# Mutations at the interface of a nanobody and a PepSY domain protein

The target is a PepSY domain-containing protein from Algoriphagus.

Target sequence: MKTSIKLFTLILFTFLMACSSTDAEDPLDVFREIAYNSLTATEKSSLIGDWKEAEVGSWVDGYYLVSFATKDDSTLGPIRVVVDPVRGVVIEKLPRF

Starting nanobody, numbered sequentially along the chain: EVQLAESGGGLVEPGGSLRLSCAASGRTFSIVAMGWGRQAPGKQRELVATIYRGGGTYYVDSVKGRFTISRDNAKNTVYLQMNSLKPEDTAVYYCNAVLNLGVLGIEVSWGQGTQVTVSS

In silico complex, binder last:
Amino acid sequence: MKTSIKLFTLILFTFLMACSSTDAEDPLDVFREIAYNSLTATEKSSLIGDWKEAEVGSWVDGYYLVSFATKDDSTLGPIRVVVDPVRGVVIEKLPRF
Amino acid sequence: EVQLAESGGGLVEPGGSLRLSCAASGRTFSIVAMGWGRQAPGKQRELVATIYRGGGTYYVDSVKGRFTISRDNAKNTVYLQMNSLKPEDTAVYYCNAVLNLGVLGIEVSWGQGTQVTVSS
């Protein structure tokens, strides 16, 4: 499959160009920061990348799940924090895997 | 989807005041938080203030004590009262909203922006 190699190279180049444009703050950063501030110093030191890179997704009951990638993800999974977006507060921190 | 319309920007002397308004229309019942960001020339956009539907507020440190965010639920309008303005507050100010769309997920909307210039 010779065509697959060329297409993969082009896609990789465009991803590198797009990463530099994501540094601007977005409104979901308020939830990322609330979740980040609930972490211990040890948890913060385990993170890969900046807290603004955390994934924010839907959780049950209209809550948000803020997920932080860590050095230990292959064994413990990400650090996951549940936030109430209506009140702007942390509800709980989910157990690691 | 929501539409956001900002107003109230302008030119003001240092130490002066402005009040920004942001009127939301459309799926406003889905909004869980509204706020303001700003972008100064040559800088990245930063968050300035947020008001949650439950009434809580957030401010970036550089504006605490000078700016106040508030909401009129009857008009679906959020205000930013900006006092003791400094030249470093010069920026385009953008209203934003965070929406819960149920199974469609989380949506973020921005307004078109209103210019605030603090200069003598």

All structures and effects described here come from comparing computed predictions, and none has been measured.

## The CDR2 and CDR3 surfaces

When the first trial puts N96P, G105T and I106L into the binder's CDR3, predicted affinity falls sharply. In the starting design, Asn96 rests on the target's Pro27, Gly105 grazes its Ser58, and Ile106 lies against its Leu28, Val56, Gly57 and Tyr64. The variant cannot be placed reliably. Proline and threonine may restrict the loop's backbone, but no single cause can be identified.

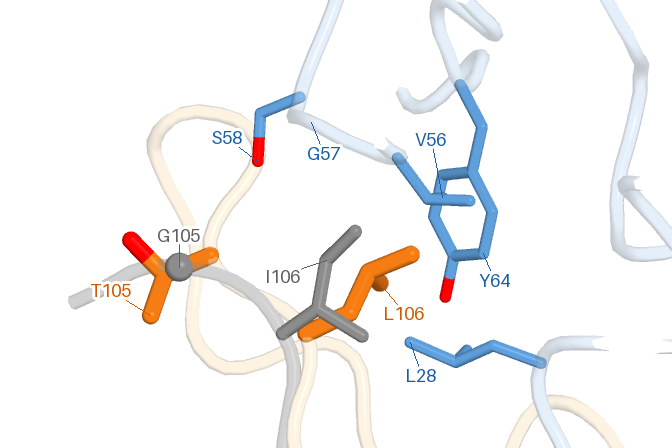
I106L and G105T, overlaid on the earlier pose near target Leu28, Val56, Ser58 and Tyr64, with old side chains gray, new ones orange and target residues blue. Throughout, dashed lines are the polar contacts of just the one model drawn; the text follows the consensus of the predictions, so the two can differ.

The T50W, R53L and Y58R variant, altered in CDR2, looks like a worse binder in the model than the incumbent, the best design so far. Trp50 presses on target Val30, which threonine only brushed, and Leu53 exchanges packing on target Val86 for a backbone hydrogen bond. Arg58 leaves Val30 for a salt bridge with target Glu33, while binder Val98 loses target Tyr64. The new polar bonds apparently do not offset the costs.

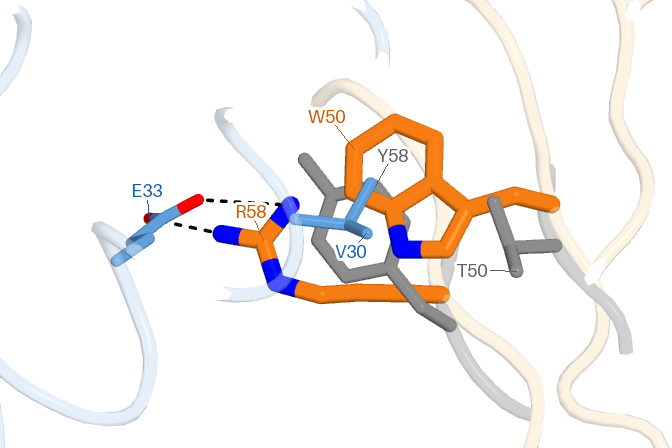
Y58R and T50W beside target Val30 and Glu33.

With Y52V and G102Q, computed affinity decreases steeply. The binder's Tyr52 spans target Val30, Phe31, Arg87 and Gly88, which the short valine hardly reaches. Gln102, like glycine, only skims the target. Contacts shift elsewhere, and framework Arg45 loses its backbone hydrogen bond to target Glu25. Lost packing at position 52 is the likelier cause.

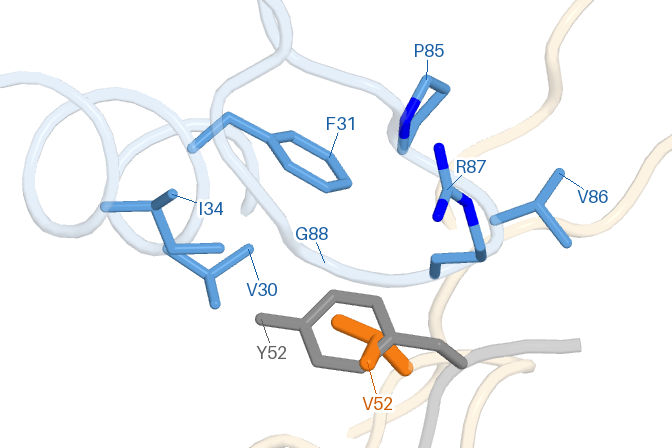
Y52V among target Val30, Phe31, Arg87 and Gly88.

The G54L and V98I variant is predicted to bind more avidly than the incumbent, and replaces it. Leu54 keeps glycine's backbone hydrogen bond to target Val86 and adds packing on Val86 and Arg87, while binder Arg53 gains a backbone bond to Val86. Ile98 retains target Leu28 and Phe31 and trades Tyr64 for Pro27; binder Asn100 also draws away from Tyr64. Fuller nonpolar coverage could explain the gain, through either mutation.

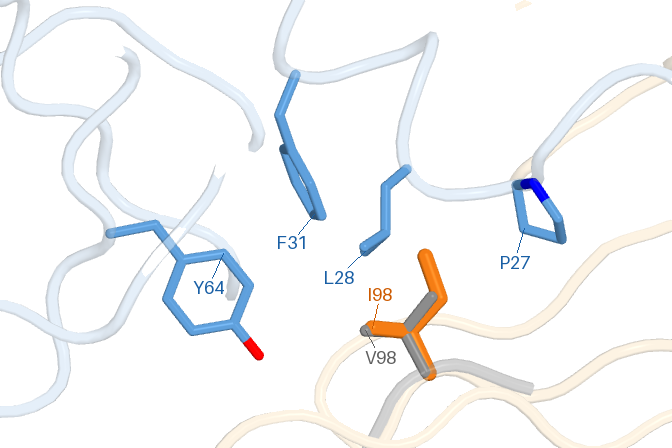
V98I beside target Pro27, Leu28, Phe31 and Tyr64.

## Binder positions 52 and 54 and their surroundings

Introducing Y52N, L54D and L99W greatly lowers predicted affinity, and no dependable pose emerges. Binder Tyr52 and Leu54 had covered the target's Phe31 and its Val86 loop, whereas Leu99 scarcely met its Tyr64. Small polar groups may serve that greasy surface poorly in combination, although the bulky tryptophan could also contribute.

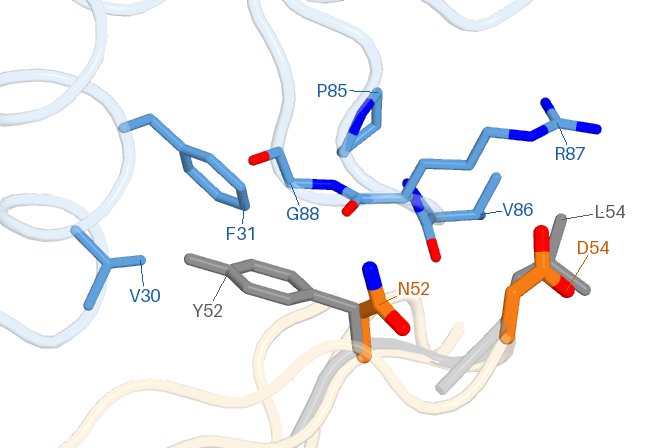
Y52N and L54D, overlaid on the earlier pose near target Phe31, Val86 and Arg87.

The L54I, L99V and N100Q variant is modelled as a far worse binder than the incumbent, again without a credible pose. Binder Leu54 had packed on target Val86 and Arg87, while Leu99 and Asn100 were marginal contacts near target Tyr64. Isoleucine and valine branch close to the backbone and might strain their loops, but the contacts leave the loss unexplained.

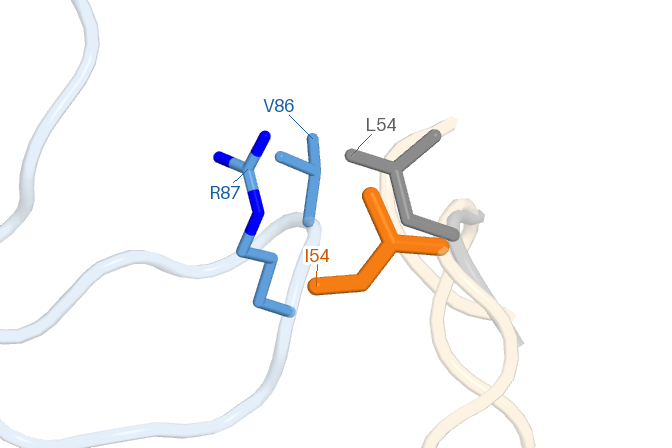
L54I, overlaid on the earlier pose near target Val86 and Arg87.

Under Y52L and Y58F, predicted affinity is maintained, and the incumbent stays. Leu52 has a smaller footprint than tyrosine, on target Phe31 and Val86, while Phe58 keeps target Val30 and adds Ile34. Binder Asn100 regains target Tyr64, but Arg53 loses its backbone bond. Neither tyrosine hydroxyl appears essential.

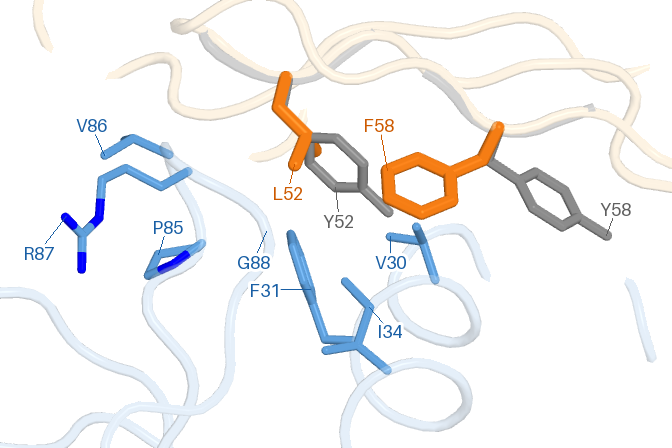
Y52L and Y58F near target Val30, Phe31, Ile34 and Val86, with the old binder overlaid on the new pose.

## CDR3 and the target's helix and strands

The G102S and G105S variant is expected to bind less avidly than the incumbent. Both binder glycines graze target Ser58; Ser105 still does, and Ser102 makes no lasting contact. Since binder Ile98 and Asn100 actually gain contact with target Tyr64, the interface does not explain the decline. The loop may need glycine's conformational freedom.

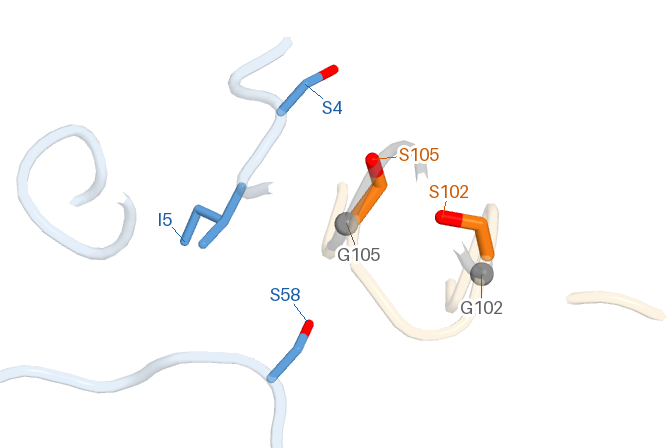
G105S and G102S with target Ser4, Ile5 and Ser58, the old binder overlaid on the new pose.

When I106H and V108I enter the binder, computed affinity falls. His106 keeps target Leu28, Val56 and Tyr64 and hydrogen bonds to the Val56 backbone, but loses Gly57. Ile108 covers target Pro27 and Leu28 as valine did. A polar ring may suit this hydrophobic patch less well than isoleucine, even with the added bond.

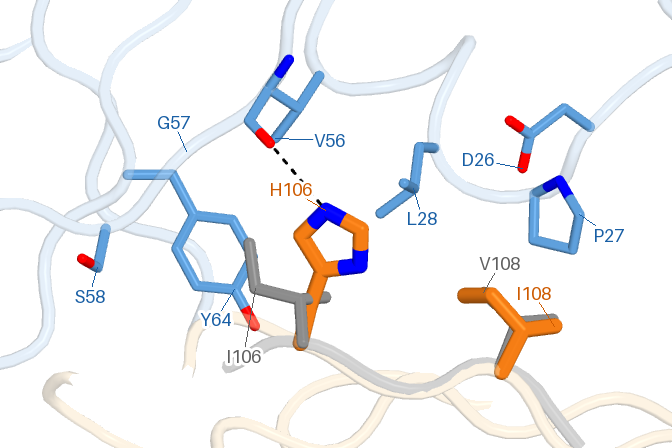
I106H and V108I against target Pro27, Leu28, Val56 and Tyr64.

The R53S and I106L variant looks, by prediction, like a much worse binder than the incumbent. Yet Ser53 retains the backbone bond and packing at target Val86, and Leu106 meets the same target residues as isoleucine, so the contacts offer no explanation. I106L was also in the first trial, which casts suspicion on it without isolating it.

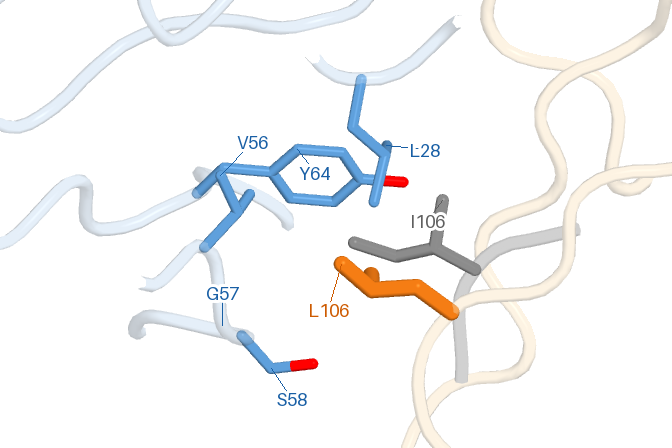
I106L against target Leu28, Val56, Gly57 and Tyr64.

With V32T, T50D and I98W, modelled affinity decreases greatly and the binder finds no convincing position. Its Val32, in CDR1, had packed on target Pro85 and Val86, Thr50 had brushed target Val30, and Ile98 had sat against target Pro27, Leu28 and Phe31. Tryptophan may be too large there, and the other mutations bring polarity to nonpolar neighbours.

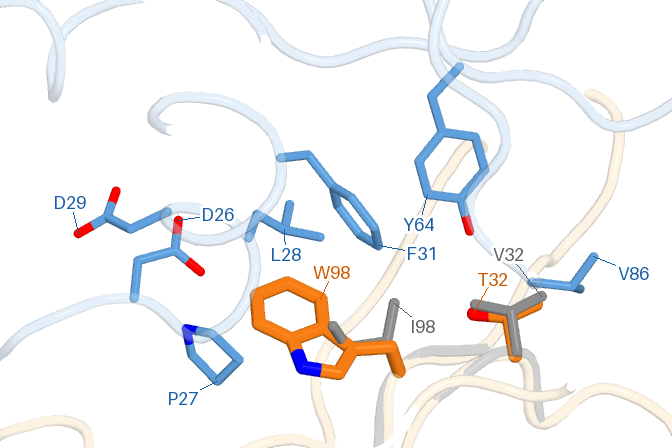
I98W and V32T, overlaid on the earlier pose near target Pro27, Leu28, Phe31 and Val86.

The Y52F, I98V and N100D variant is expected to bind about as well as the incumbent, which is retained. Phe52 keeps tyrosine's contacts and adds target Ile34, Val98 meets the same residues as isoleucine, and Asp100 remains peripheral. The pose shifts: framework Arg45 and Leu47 lose their hydrogen bonds to target Glu25, while Arg45 forms a salt bridge with target Asp23 and binder Tyr58 bonds to target Glu33. These exchanges seem to balance.

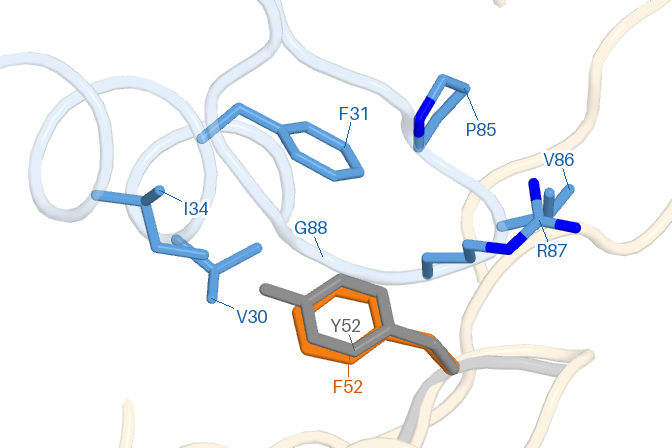
Y52F near target Val30, Phe31, Ile34 and Arg87, with the old binder overlaid on the new pose.

## The Val86 loop and the adjoining helix

Putting F29D and L54G into the binder reduces predicted affinity. Position 29, in CDR1, has no persistent target contact before or after. Gly54 keeps the backbone bond to target Val86 but gives up leucine's packing, and binder Arg53 loses its own backbone bond. That may matter here, though removing Phe29 could also unsettle CDR1 from within.

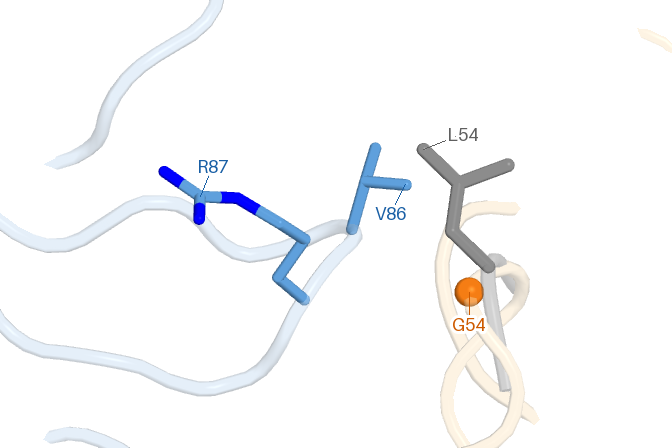
L54G beside target Val86 and Arg87.

The Y52W and G55A variant appears in the model to be a worse binder than the incumbent. Trp52 extends tyrosine's footprint to target Ile34 and Val86, and Ala55, much like glycine, only grazes the target's Val86 loop. Broader contact thus brings no net benefit; the indole may crowd the site, or the CDR2 turn may prefer glycine.

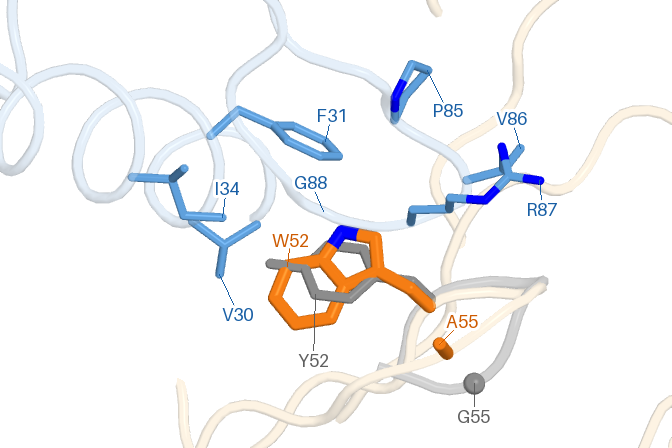
Y52W and G55A near target Phe31, Ile34, Val86 and Arg87.

After I98V and V108D, computed affinity drops steeply, with no trustworthy pose. Both binder positions had packed on target Pro27 and Leu28. Valine at 98 was compatible with the starting design and the twelfth trial, so Asp108 is the likelier culprit, placing a charge against hydrophobic residues on an acidic stretch of the target.

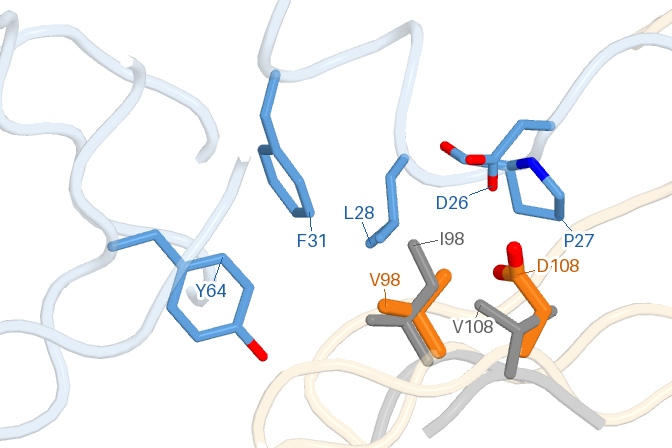
I98V and V108D, overlaid on the earlier pose near target Asp26, Pro27, Leu28 and Phe31.

The L54D, Y58S and N96Y variant should, by prediction, bind about as well as the incumbent, and is not carried forward. Asp54 preserves leucine's contacts with target Val86 and Arg87, Ser58 lets go of target Val30, and Tyr96 rests on target Pro27 as asparagine did. These positions seem tolerant, unless gains conceal losses, and Asp54 alone is unlikely to explain the fifth trial.

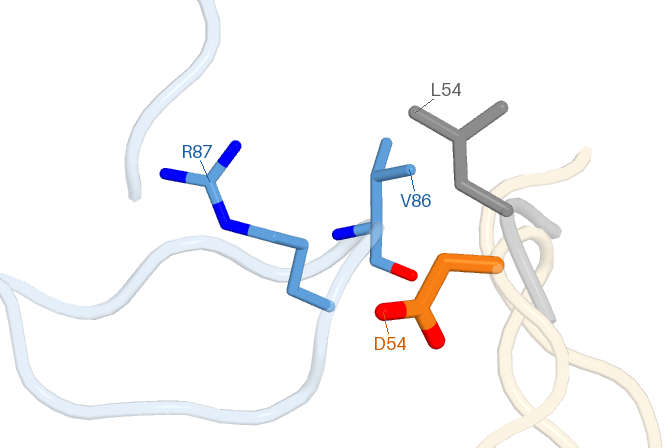
L54D beside target Val86 and Arg87.

When Y52L and R53L are introduced, predicted affinity rises, and the variant becomes the incumbent. Leu52 narrows tyrosine's footprint to target Phe31 and Val86. Leu53 packs on Val86 without arginine's backbone bond, and binder Tyr58 reaches target Ile34. Leucine at 53 may suit Val86 and avoid repulsion from target Arg87. However, each mutation appeared earlier in a variant that did not improve, so the benefit seems to depend on context.

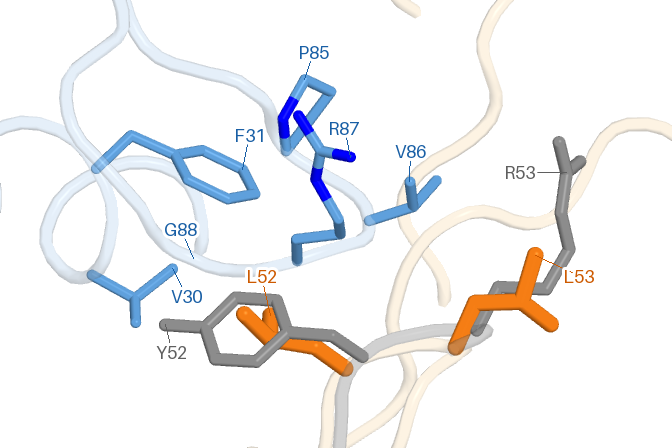
Y52L and R53L near target Phe31, Val86 and Arg87.

The L54G, N100S and E107S variant is modelled as a better binder than the incumbent, and succeeds it. Gly54 sheds leucine's packing but keeps the backbone bond to target Val86, a residue on which binder Val32 no longer packs. Ser100 hydrogen bonds to target Tyr64, where asparagine bonded to the backbone of target Gly62. Position 107 has no stable contact either way, though removing its charge may help against an acidic target. Unlike in the thirteenth trial, L54G accompanies a gain, which cannot be assigned to one mutation.

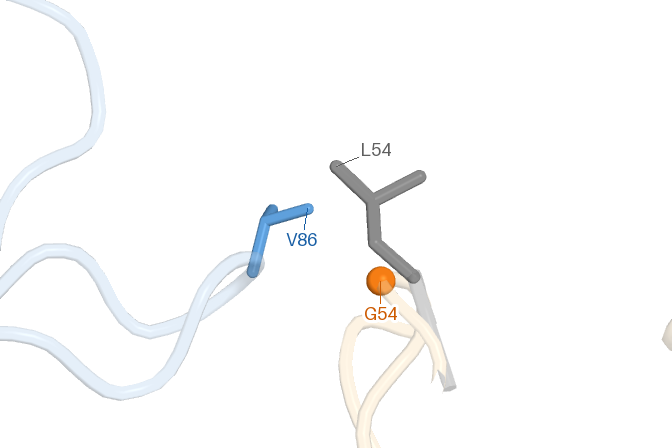
L54G beside target Val86, with the old binder overlaid on the new pose.

## What the target asks of a binder

The best design overall carries Y52L, R53L, V98I, N100S and E107S, with position 54 restored to glycine. It has a confidently modelled interface and is predicted to bind far better than the starting nanobody.

Final sequence: EVQLAESGGGLVEPGGSLRLSCAASGRTFSIVAMGWGRQAPGKQRELVATILLGGGTYYVDSVKGRFTISRDNAKNTVYLQMNSLKPEDTAVYYCNAILSLGVLGISVSWGQGTQVTVSS

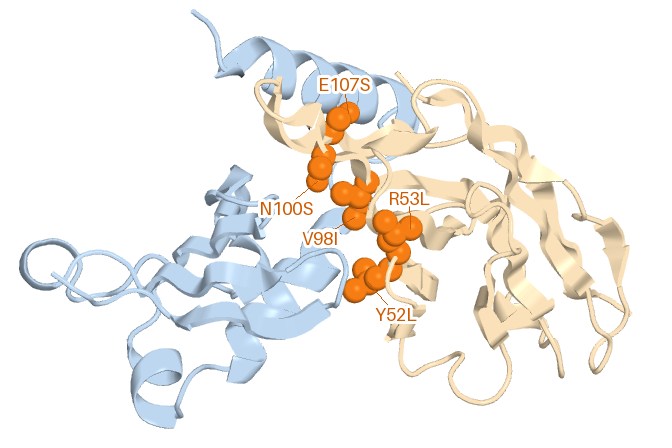
The final complex, with the target pale blue, the binder pale orange and side chains that differ from the start as orange spheres.

The predictions favor moderately sized hydrophobic side chains along the target's helix. Binder Ile98 covers target Pro27, Leu28 and Phe31, and Val108 joins it on Pro27 and Leu28. Binder Ile106 bridges target Leu28 to the strand residues Val56, Gly57 and Tyr64, and every variant replacing it fares worse. Position 52 suits leucine, or alternatively tyrosine or phenylalanine, against target Phe31.

At target Val86, the favored arrangement is binder Leu53 for packing and a backbone hydrogen bond from position 54, whose side chain can vary. Binder Tyr58 covers target Val30 and Ile34 but appears replaceable. Polar contacts lie at the edges, where binder Ser100 bonds to target Tyr64 and framework Gln44, Arg45 and Leu47 hold target Asp23 and Glu25, largely through backbone bonds.

Although no mutation was tested alone, the predictions argue against valine or asparagine at binder position 52, tryptophan at 52 or 98, a negative charge at 108, and replacement of the glycines at 102 and 105. They favor a close nonpolar fit over simply adding bulk or polar bonds.